The target is an archaeal PilT protein.

Target sequence: MKFIDTVTLFAGFFVDEKHHVKAKEVVAAIAEGKVRDAVYSDYVLDELLTLARAKKGAAVSNEILEEIANSEIKMEKVEQRHLSLAMELFKSYEKLSFTDCTTVALMLDLGIKEIYSFDKGFDSVAKIVRLEEL

Starting antibody Fv, numbered sequentially along each chain: VH: EVQLVESGGGLVQPGGSLRLSCAASGFVLKDITMHWVRQAPGKGLEWVAYIEVYKGSISYADSVKGRFTISADTSKNTAYLQMNSLRAEDTAVYYCARESFIFDYAIKYWGQGTLVTVSS VL: DIQMTQSPSSLSASVGDRVTITCRASQSLYYIIAWYQQKPGKAPKLLIYSAKILASGVPSRFSGSRSGTDFTLTISSLQPEDFATYYCQQGDDNTTTFGQGTKVEIK

This is the structural model for those sequences.
């Protein structure tokens, strides 16, 4: 089971993103089920769709919602126990966003060790291995 | 709103050439894969070519290899099909079409089509 | 060499009928399967992708399924607007191919 973060999902959709080519390969493989047991969170979905709406408008962001919702990627819910840990992590890891901290909390709770991400801030988290490609 | 508008169809003699254009709006051409699909009068759909604009990867149906060239001009948000050495069997309505963002080969948006007639 | 067989080539049905259209692949290595509806003089419309996912705005009477190399489009209760030609689509690493089409006609 592998986690996928907001930046990787977003970069998979848009060419003007720094890591688009690698991100698209990851996102397409996961969405089609070639890479099984990939997960994201409701906080990641919020961040992704809000950013897509702001940058690309309603039509494109609605299309992205439909494609993510219909993909093989499973959504995990951020619960109170994850938020509690995320608040502590946020104070400790200055390079991680709050959504990233909820991701770390979920990964630790679910025993997920690997994340698709281009954010090197995850390298500071000892129990997590960051992947940039399949 | 996503829109695709084909142009450049018409009557041409066998051995001639045409260039079809597909003007895209409502999305950025670089982000996606574009297809050309044709339909001969009274016949079924025939895939012609695709271009993965972000990679520059291109593929053609065997029936058109060596004669047709697909391309894109991202500054104009426009895809093209250059058709050379045209034959009577190339007579068809030509659709440009846009793939899903993440589901390969799922063609979500289609233009209205442009008719190419290859006849003496 | 990917070969697809779509069947039947045509069928006649009445409003309310259950309609089943089959697409058979020659190999189990086919990736995405999509289904399209086309009315005369119109561009095709995506109905189903990834074998079973309904495209946006497609009525729930349409469904898709897969059993091995057999792919099925089902219309559970045919409506007047469903009289059209239907195409399946498959792809491999480099190419995609449409089935020959199935014309659904009013009986």
């Amino acid at each position: 089971m592998k986690f996928i973060d907001t930046v990787t999902l977003f970069a998979g959709f848009f060419v003007d993103e720094k890591h688009h080519v690698k991100a698209k390969e990851v996102v397409a493989a996961i969405a089609e089920g070639k890479v099984r047991d990939a997960v994201y969170s409701d906080y990641v979905l919020d961040e992704l769709l809000t950013l897509a709406r702001a940058k690309k408008g309603a039509a494109v962001s609605n299309e992205i919602l439909e494609e993510i919702a219909n993909s093989e990627i499973k959504m995990e819910k951020v619960e109170q126990r994850h938020l509690s840990l995320a608040m502590e992590l946020f104070k400790s890891y200055e390079k991680l966003s709050f959504t990233d901290c909820t991701t770390v909390a979920l990964m630790l709770d679910l025993g997920i060790k690997e994340i698709y991400s281009f954010d090197k801030g995850f390298d500071s988290v000892a129990k997590i291995v960051r992947l940039e490609e399949l | 709103e996503v829109q695709l508008v084909e142009s450049g169809g018409g009557l041409v003699q066998p051995g001639g050439s045409l260039r079809l254009s597909c003007a895209a709006s409502g999305f950025v051409l670089k982000d996606i894969t574009m297809h050309w699909v044709r339909q001969a009068p009274g016949k079924g759909l025939e895939w012609v070519a695709y271009i993965e604009v972000y990679k520059g990867s291109i593929s053609y149906a065997d029936s058109v290899k060596g004669r047709f060239t697909i391309s894109a001009d991202t500054s104009k948000n426009t895809a093209y099909l250059q058709m050379n050495s045209l034959r009577a069997e190339d007579t068809a309505v030509y659709y440009c079409a846009r793939e899903s963002f993440i589901f390969d080969y799922a063609i979500k948006y289609w233009g209205q089509g442009t008719l190419v007639t290859v006849s003496s | 060499d990917i070969q697809m067989t779509q069947s039947p080539s045509s069928l006649s049905a009445s409003v309310g009928d259950r309609v089943t259209i089959t697409c058979r692949a020659s190999q189990s290595l086919y990736y995405i399967i999509a289904w399209y509806q086309q009315k005369p003089g119109k561009a095709p419309k995506l109905l189903i992708y990834s074998a079973k996912i309904l495209a946006s705005g497609v009525p729930s009477r349409f469904s898709g399924s897969r059993s091995g190399t057999d792919f099925t489009l089902t219309i559970s209760s045919l409506q007047p607007e469903d009289f059209a030609t239907y195409y399946c689509q498959q792809g491999d690493d480099n190419t995609t191919t449409f089935g020959q089409g199935t014309k659904v006609e009013i009986k």

All structures and binding effects are computed predictions, not experimental measurements.

## Design 1

For the heavy-chain Asp31Leu + Tyr54His + Ile102Leu variant, predicted affinity stays about level with the starting antibody, which remains the reference. Leu31 trades contact with target Phe14 and a hydrogen bond to the Val15 backbone for packing against Asp16. His54 keeps target Val15 but exchanges His20 for Asp16, while Leu102 retains target Phe13, Val27 and the backbone hydrogen bond to Glu67.

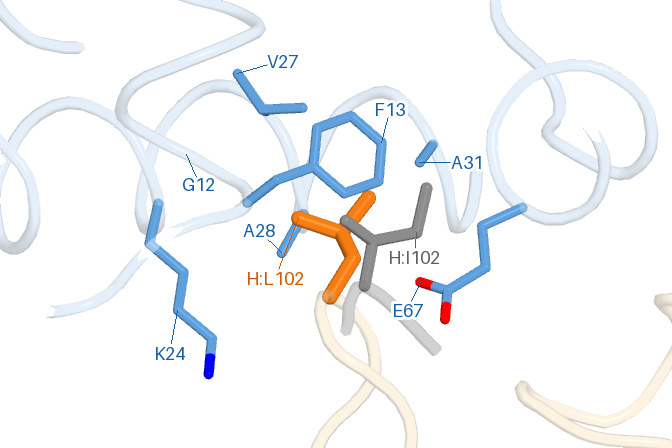
Heavy-chain Ile102Leu near target Phe13, Val27 and Glu67, with the old side chain gray, the new orange and target residues blue. Throughout, dashed lines are the polar contacts of just the one model drawn; the discussion ignores those that don't recur across predictions.

## Design 2

The outcome of heavy-chain Ile32Leu + Ser100Ile + light-chain Ile32Thr is a predicted loss of binding. No reliable pose emerges. Isoleucine cannot reproduce the hydrogen bond from Ser100 to target Glu67, and light-chain Ile32 had rested against target Glu32, so either change may contribute. Heavy-chain Ile32 had no stable target contact.

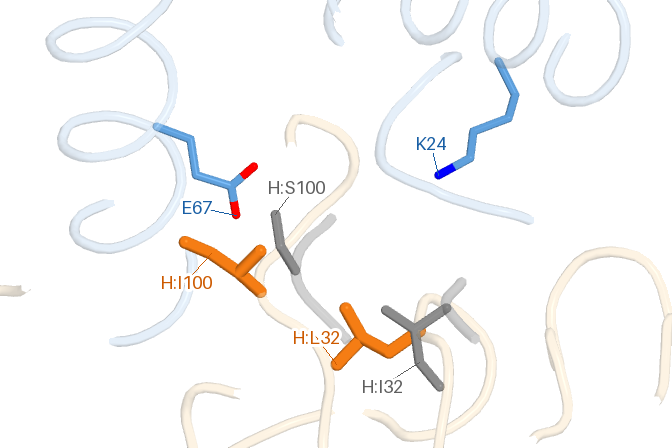
Heavy-chain Ser100Ile + Ile32Leu, with target Lys24 and Glu67.

## Design 3

With light-chain Ser56Asp, modelled binding is diminished. Ser56 only grazes target Glu66, so aspartate plausibly brings two negative charges together, although the variant's placement is too uncertain to confirm this.

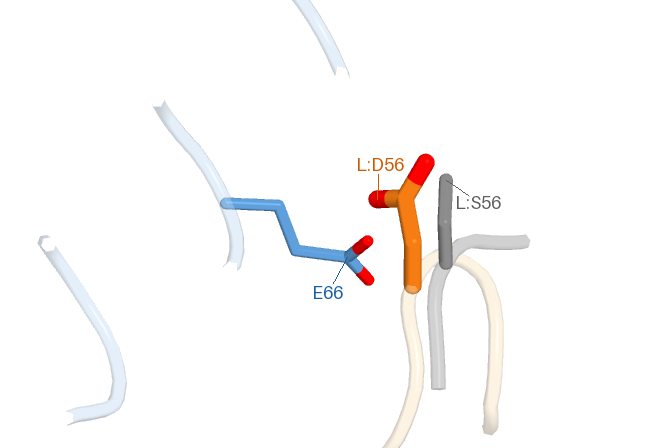
Light-chain Ser56Asp beside target Glu66.

## Design 4

For heavy-chain Ser100Pro + Tyr109Arg + light-chain Tyr31Phe, predicted affinity falls. In the reference, these positions contact target Glu67, Glu63 and Lys34, respectively. Proline removes a hydrogen-bonding hydroxyl and constrains the CDR-H3 loop, but the new contacts are unresolved and no change is isolated.

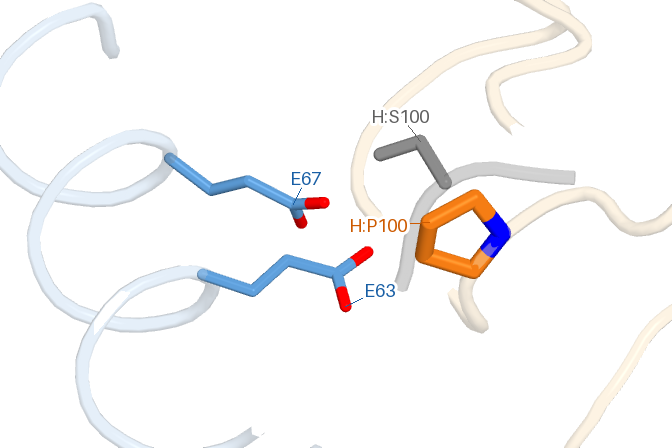
Heavy-chain Ser100Pro laid onto the reference pose, with target Glu63 and Glu67.

## Design 5

Heavy-chain Ser100Asn + light-chain Ile32Asn + Ser56Asn gives a computed loss of binding. The original residues meet target Glu67, Glu32 and, marginally, Glu66. Asparagine can donate hydrogen bonds to glutamate, but without a dependable pose, the contacts leave the loss unexplained.

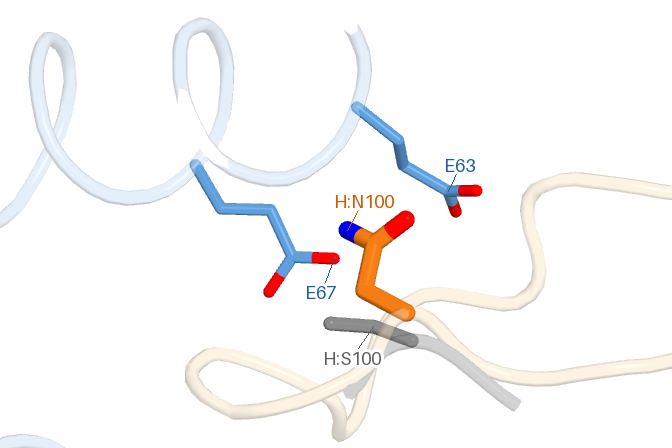
Heavy-chain Ser100Asn near target Glu63 and Glu67.

## Design 6

With heavy-chain Asp31Phe, predicted binding is diminished. Asp31 lies against target Phe14 and hydrogen-bonds to the Val15 backbone. Phenylalanine cannot make that side-chain bond and may be too bulky here, though its position is uncertain.

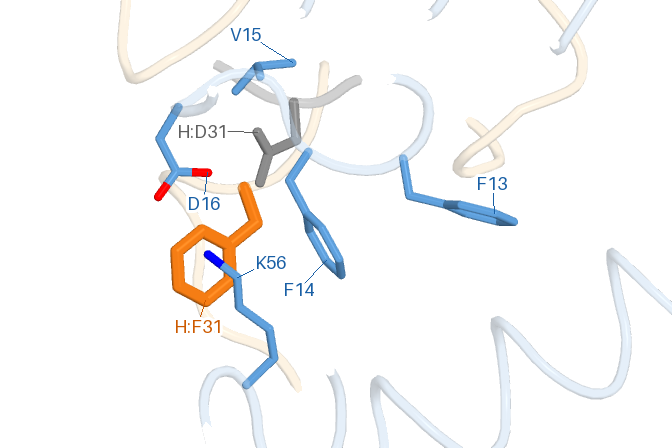
Heavy-chain Asp31Phe near target Phe14, Val15 and Asp16.

## Design 7

For heavy-chain Lys55Arg + Ile102Leu + light-chain Ile32Asn, predicted affinity rises, and this design becomes the reference. Arg55 brushes target Val21, where lysine had no stable contact. Leu102 preserves isoleucine's contacts with target Phe13, Val27, Ala31 and Glu67, while Asn32 releases target Glu32. Hydrogen bonds from heavy-chain Ser100 and Asp104 disappear, and light-chain Ser56 settles against target Glu66. These shifts neither clearly explain the gain nor single out one change.

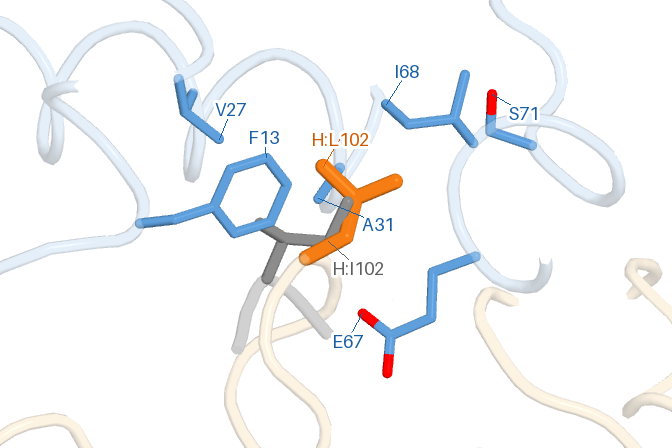
Heavy-chain Ile102Leu among target Phe13, Val27, Ala31 and Glu67.

## Design 8

The outcome of heavy-chain Asp31Thr + Lys108Met + light-chain Ile53Asn is a large predicted loss of binding. In the reference, Asp31 forms a salt bridge with target Lys56, Lys108 pairs with target Glu63, Glu66 and Glu67, and Ile53 touches target Asn70. The variant cannot be placed reliably, but removing both complementary charges is a likely cause.

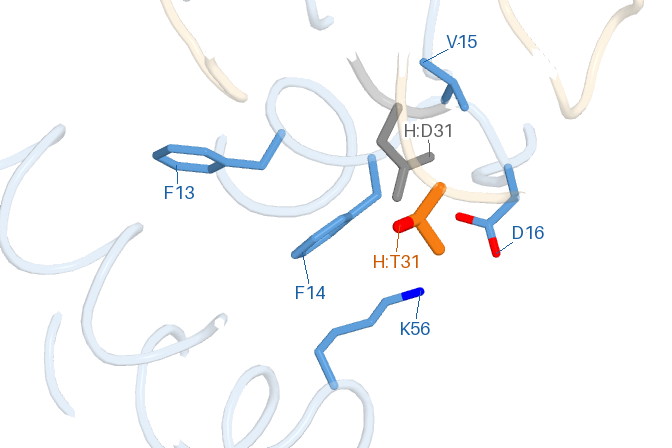
Heavy-chain Asp31Thr near target Phe14, Asp16 and Lys56.

## Design 9

With heavy-chain Phe103Tyr, modelled binding is enhanced, and the change is carried forward. The ring keeps target Ala31 but loses Ser71. Elsewhere, heavy-chain Asp31 regains target Phe14, Ser100 recovers its hydrogen bond to target Glu67, and Asp104 meets target Lys24. The added hydroxyl may therefore help indirectly, by adjusting how the loops sit.

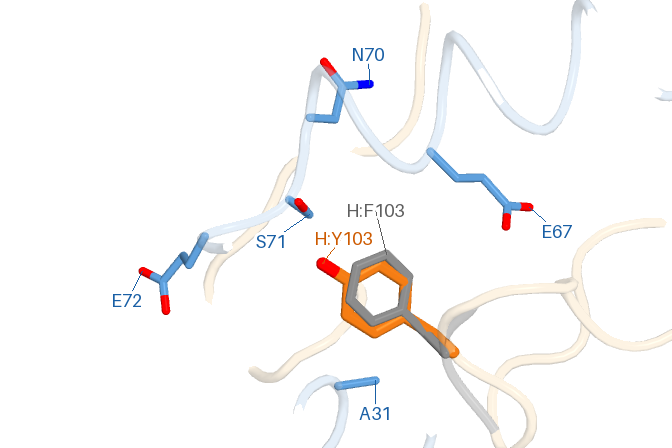
Heavy-chain Phe103Tyr near target Ala31, Ser71 and Glu72.

## Design 10

For heavy-chain Leu102Lys, predicted affinity falls sharply. Leu102 nestles against target Phe13, Ala31 and Glu67, whereas the variant has no well-defined pose. Burying a charge against this largely nonpolar patch probably costs more than nearby Glu67 can repay.

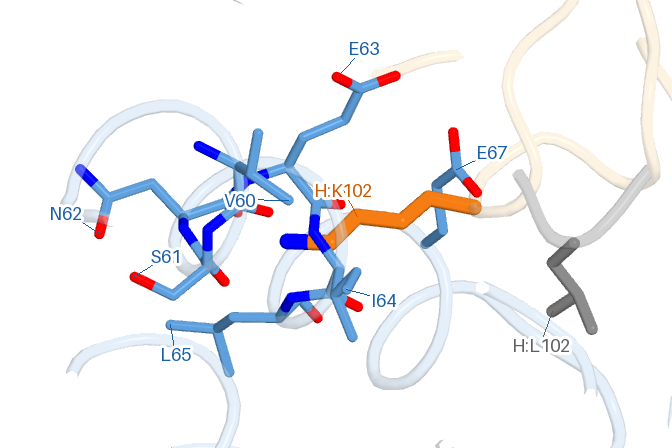
Heavy-chain Leu102Lys laid onto the reference pose, with target Glu63, Ile64 and Glu67.

## Design 11

Heavy-chain Tyr54Ser produces no real change in computed binding, and the reference stands. Position 54 moves from target Val15 to Asp16, while heavy-chain Arg55 takes over contact with Val15, possibly compensating for the missing ring.

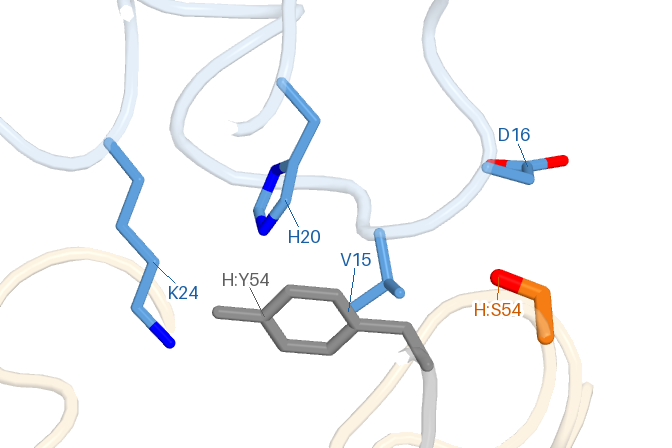
Heavy-chain Tyr54Ser near target Val15, Asp16 and His20.

## Design 12

With heavy-chain Asp31Arg, predicted binding is greatly diminished. Asp31 touches target Phe14 and sits near the like-charged Asp16, yet reversing its charge yields no credible pose. Arginine may be too long for the site or be repelled by target Lys56.

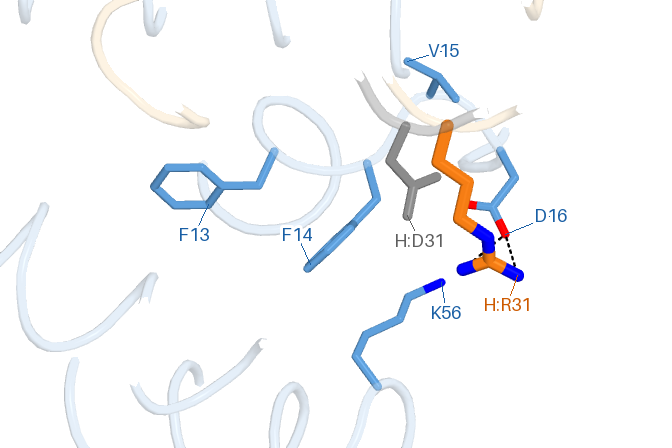
Heavy-chain Asp31Arg near target Phe14, Asp16 and Lys56.

## Design 13

For heavy-chain Lys30Leu, modelled affinity falls. A salt bridge to target Asp16 gives way to a glancing contact with Val15, suggesting that charge pairing matters more here than added hydrophobicity.

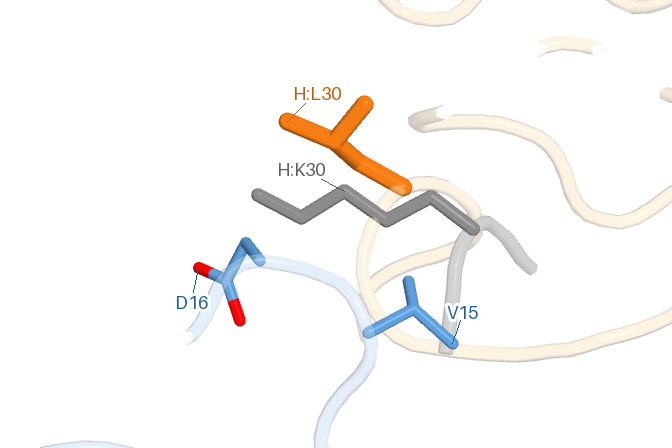
Heavy-chain Lys30Leu beside target Val15 and Asp16.

## Design 14

The outcome of heavy-chain Phe27Val + Arg98Lys + light-chain Lys52Tyr is a predicted loss of binding. Val27 engages target Val60 more closely than phenylalanine did, and Lys98 retains the salt bridge to target Glu63. Tyr52 replaces a salt bridge to target Glu72 with a hydrogen bond and packing. Heavy-chain Lys108 also loses its bridge to Glu63, and heavy-chain Asp31 leaves target Phe14. Weaker charge pairing may underlie the combined effect.

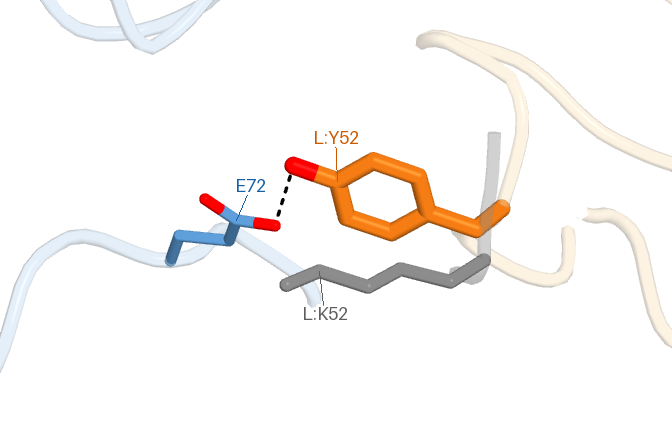
Light-chain Lys52Tyr beside target Glu72.

## Design 15

With heavy-chain Tyr54Pro + Leu102Phe + light-chain Tyr30Arg, computed binding is diminished. Phe102 keeps leucine's contacts and adds target Val27, Ile68, Ser71 and Ile73, so broader contact does not ensure improvement. Pro54 still touches target Val15 but may strain its loop. Arg30 only skims target Glu32 and the like-charged Lys34, against which tyrosine had packed. Any of the changes could be responsible.

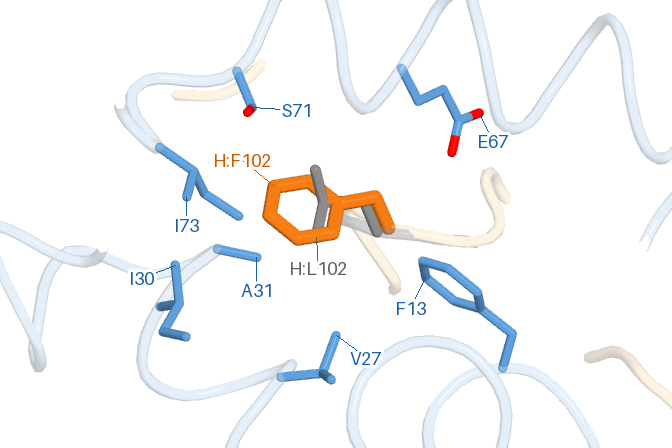
Heavy-chain Leu102Phe among target Phe13, Val27, Ala31 and Ile73.

## Design 16

For light-chain Ser50Val, predicted affinity stays about level, and the change is not kept. Serine grazes target Ala31, whereas valine rests on Glu32. New hydrogen bonds to target Val15, Glu32 and Lys34 may be offset as heavy-chain Ser100 and Asp104 release target Glu67 and Lys24.

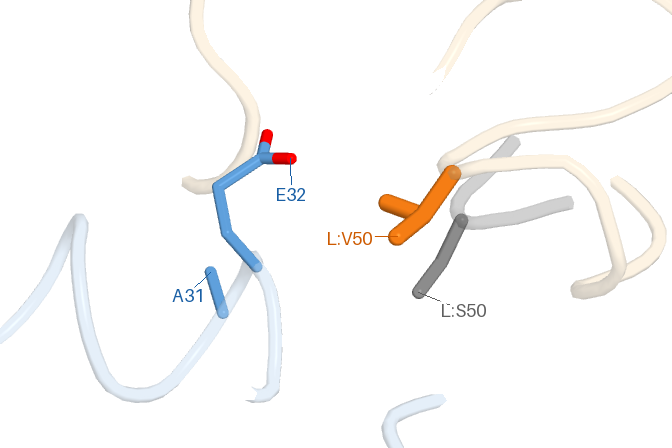
Light-chain Ser50Val near target Ala31 and Glu32.

## Design 17

Heavy-chain Phe101Tyr gives a predicted gain in binding and is retained. Tyrosine keeps the same contacts with target Phe13, Phe14, Val60, Glu63 and Ile64, and the backbone hydrogen bond to Glu67. The benefit may be indirect: heavy-chain Asp31 escapes the like charge of target Asp16 and bonds to the Val15 backbone, while light-chain Tyr49 hydrogen-bonds to target Asn70.

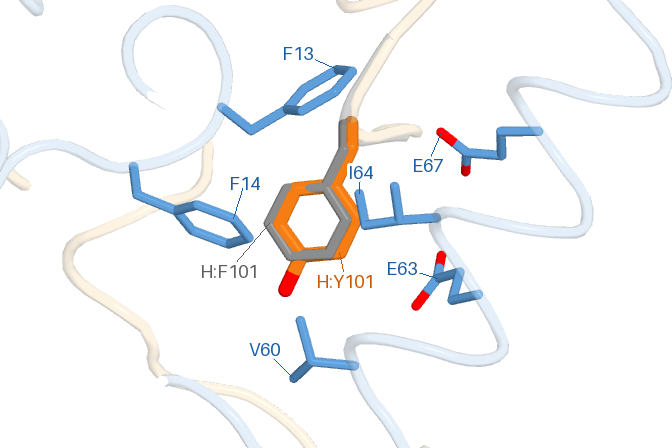
Heavy-chain Phe101Tyr among target Phe13, Phe14, Val60 and Ile64.

## What the predictions favor

Design 17 is the best overall, combining heavy-chain Lys55Arg + Phe101Tyr + Ile102Leu + Phe103Tyr + light-chain Ile32Asn. Its predicted binding is far better than the starting antibody's, with moderate confidence in the modelled interface.

Its sequence: VH: EVQLVESGGGLVQPGGSLRLSCAASGFVLKDITMHWVRQAPGKGLEWVAYIEVYRGSISYADSVKGRFTISADTSKNTAYLQMNSLRAEDTAVYYCARESYLYDYAIKYWGQGTLVTVSS VL: DIQMTQSPSSLSASVGDRVTITCRASQSLYYNIAWYQQKPGKAPKLLIYSAKILASGVPSRFSGSRSGTDFTLTISSLQPEDFATYYCQQGDDNTTTFGQGTKVEIK

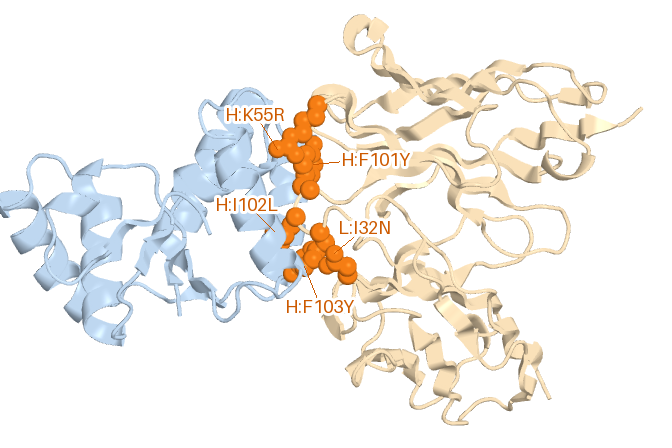
The final complex, with the target pale blue, the antibody pale orange and side chains that differ from the start as orange spheres.

The predictions favor a CDR-H3 core with tyrosines at heavy-chain 101 and 103 flanking an aliphatic residue at 102, together covering target Phe13, Phe14, Ala31, Val60 and Ile64. Around it, they favor positive side chains facing target acids: heavy-chain Arg98 and Lys108 at the helix bearing Glu63, Glu66 and Glu67, heavy-chain Lys30 at Asp16, and light-chain Lys52 at Glu72.

Heavy-chain Asp31 suits the target's Val15 backbone and Lys56. Heavy-chain Ser100 appears worth keeping for its bond to Glu67, although it is only ever replaced alongside other changes. Heavy-chain 54 and light-chain 50 are more tolerant. The predictions disfavor lysine at heavy-chain 102, phenylalanine or arginine at heavy-chain 31, aspartate at light-chain 56, and removal of the surrounding salt bridges.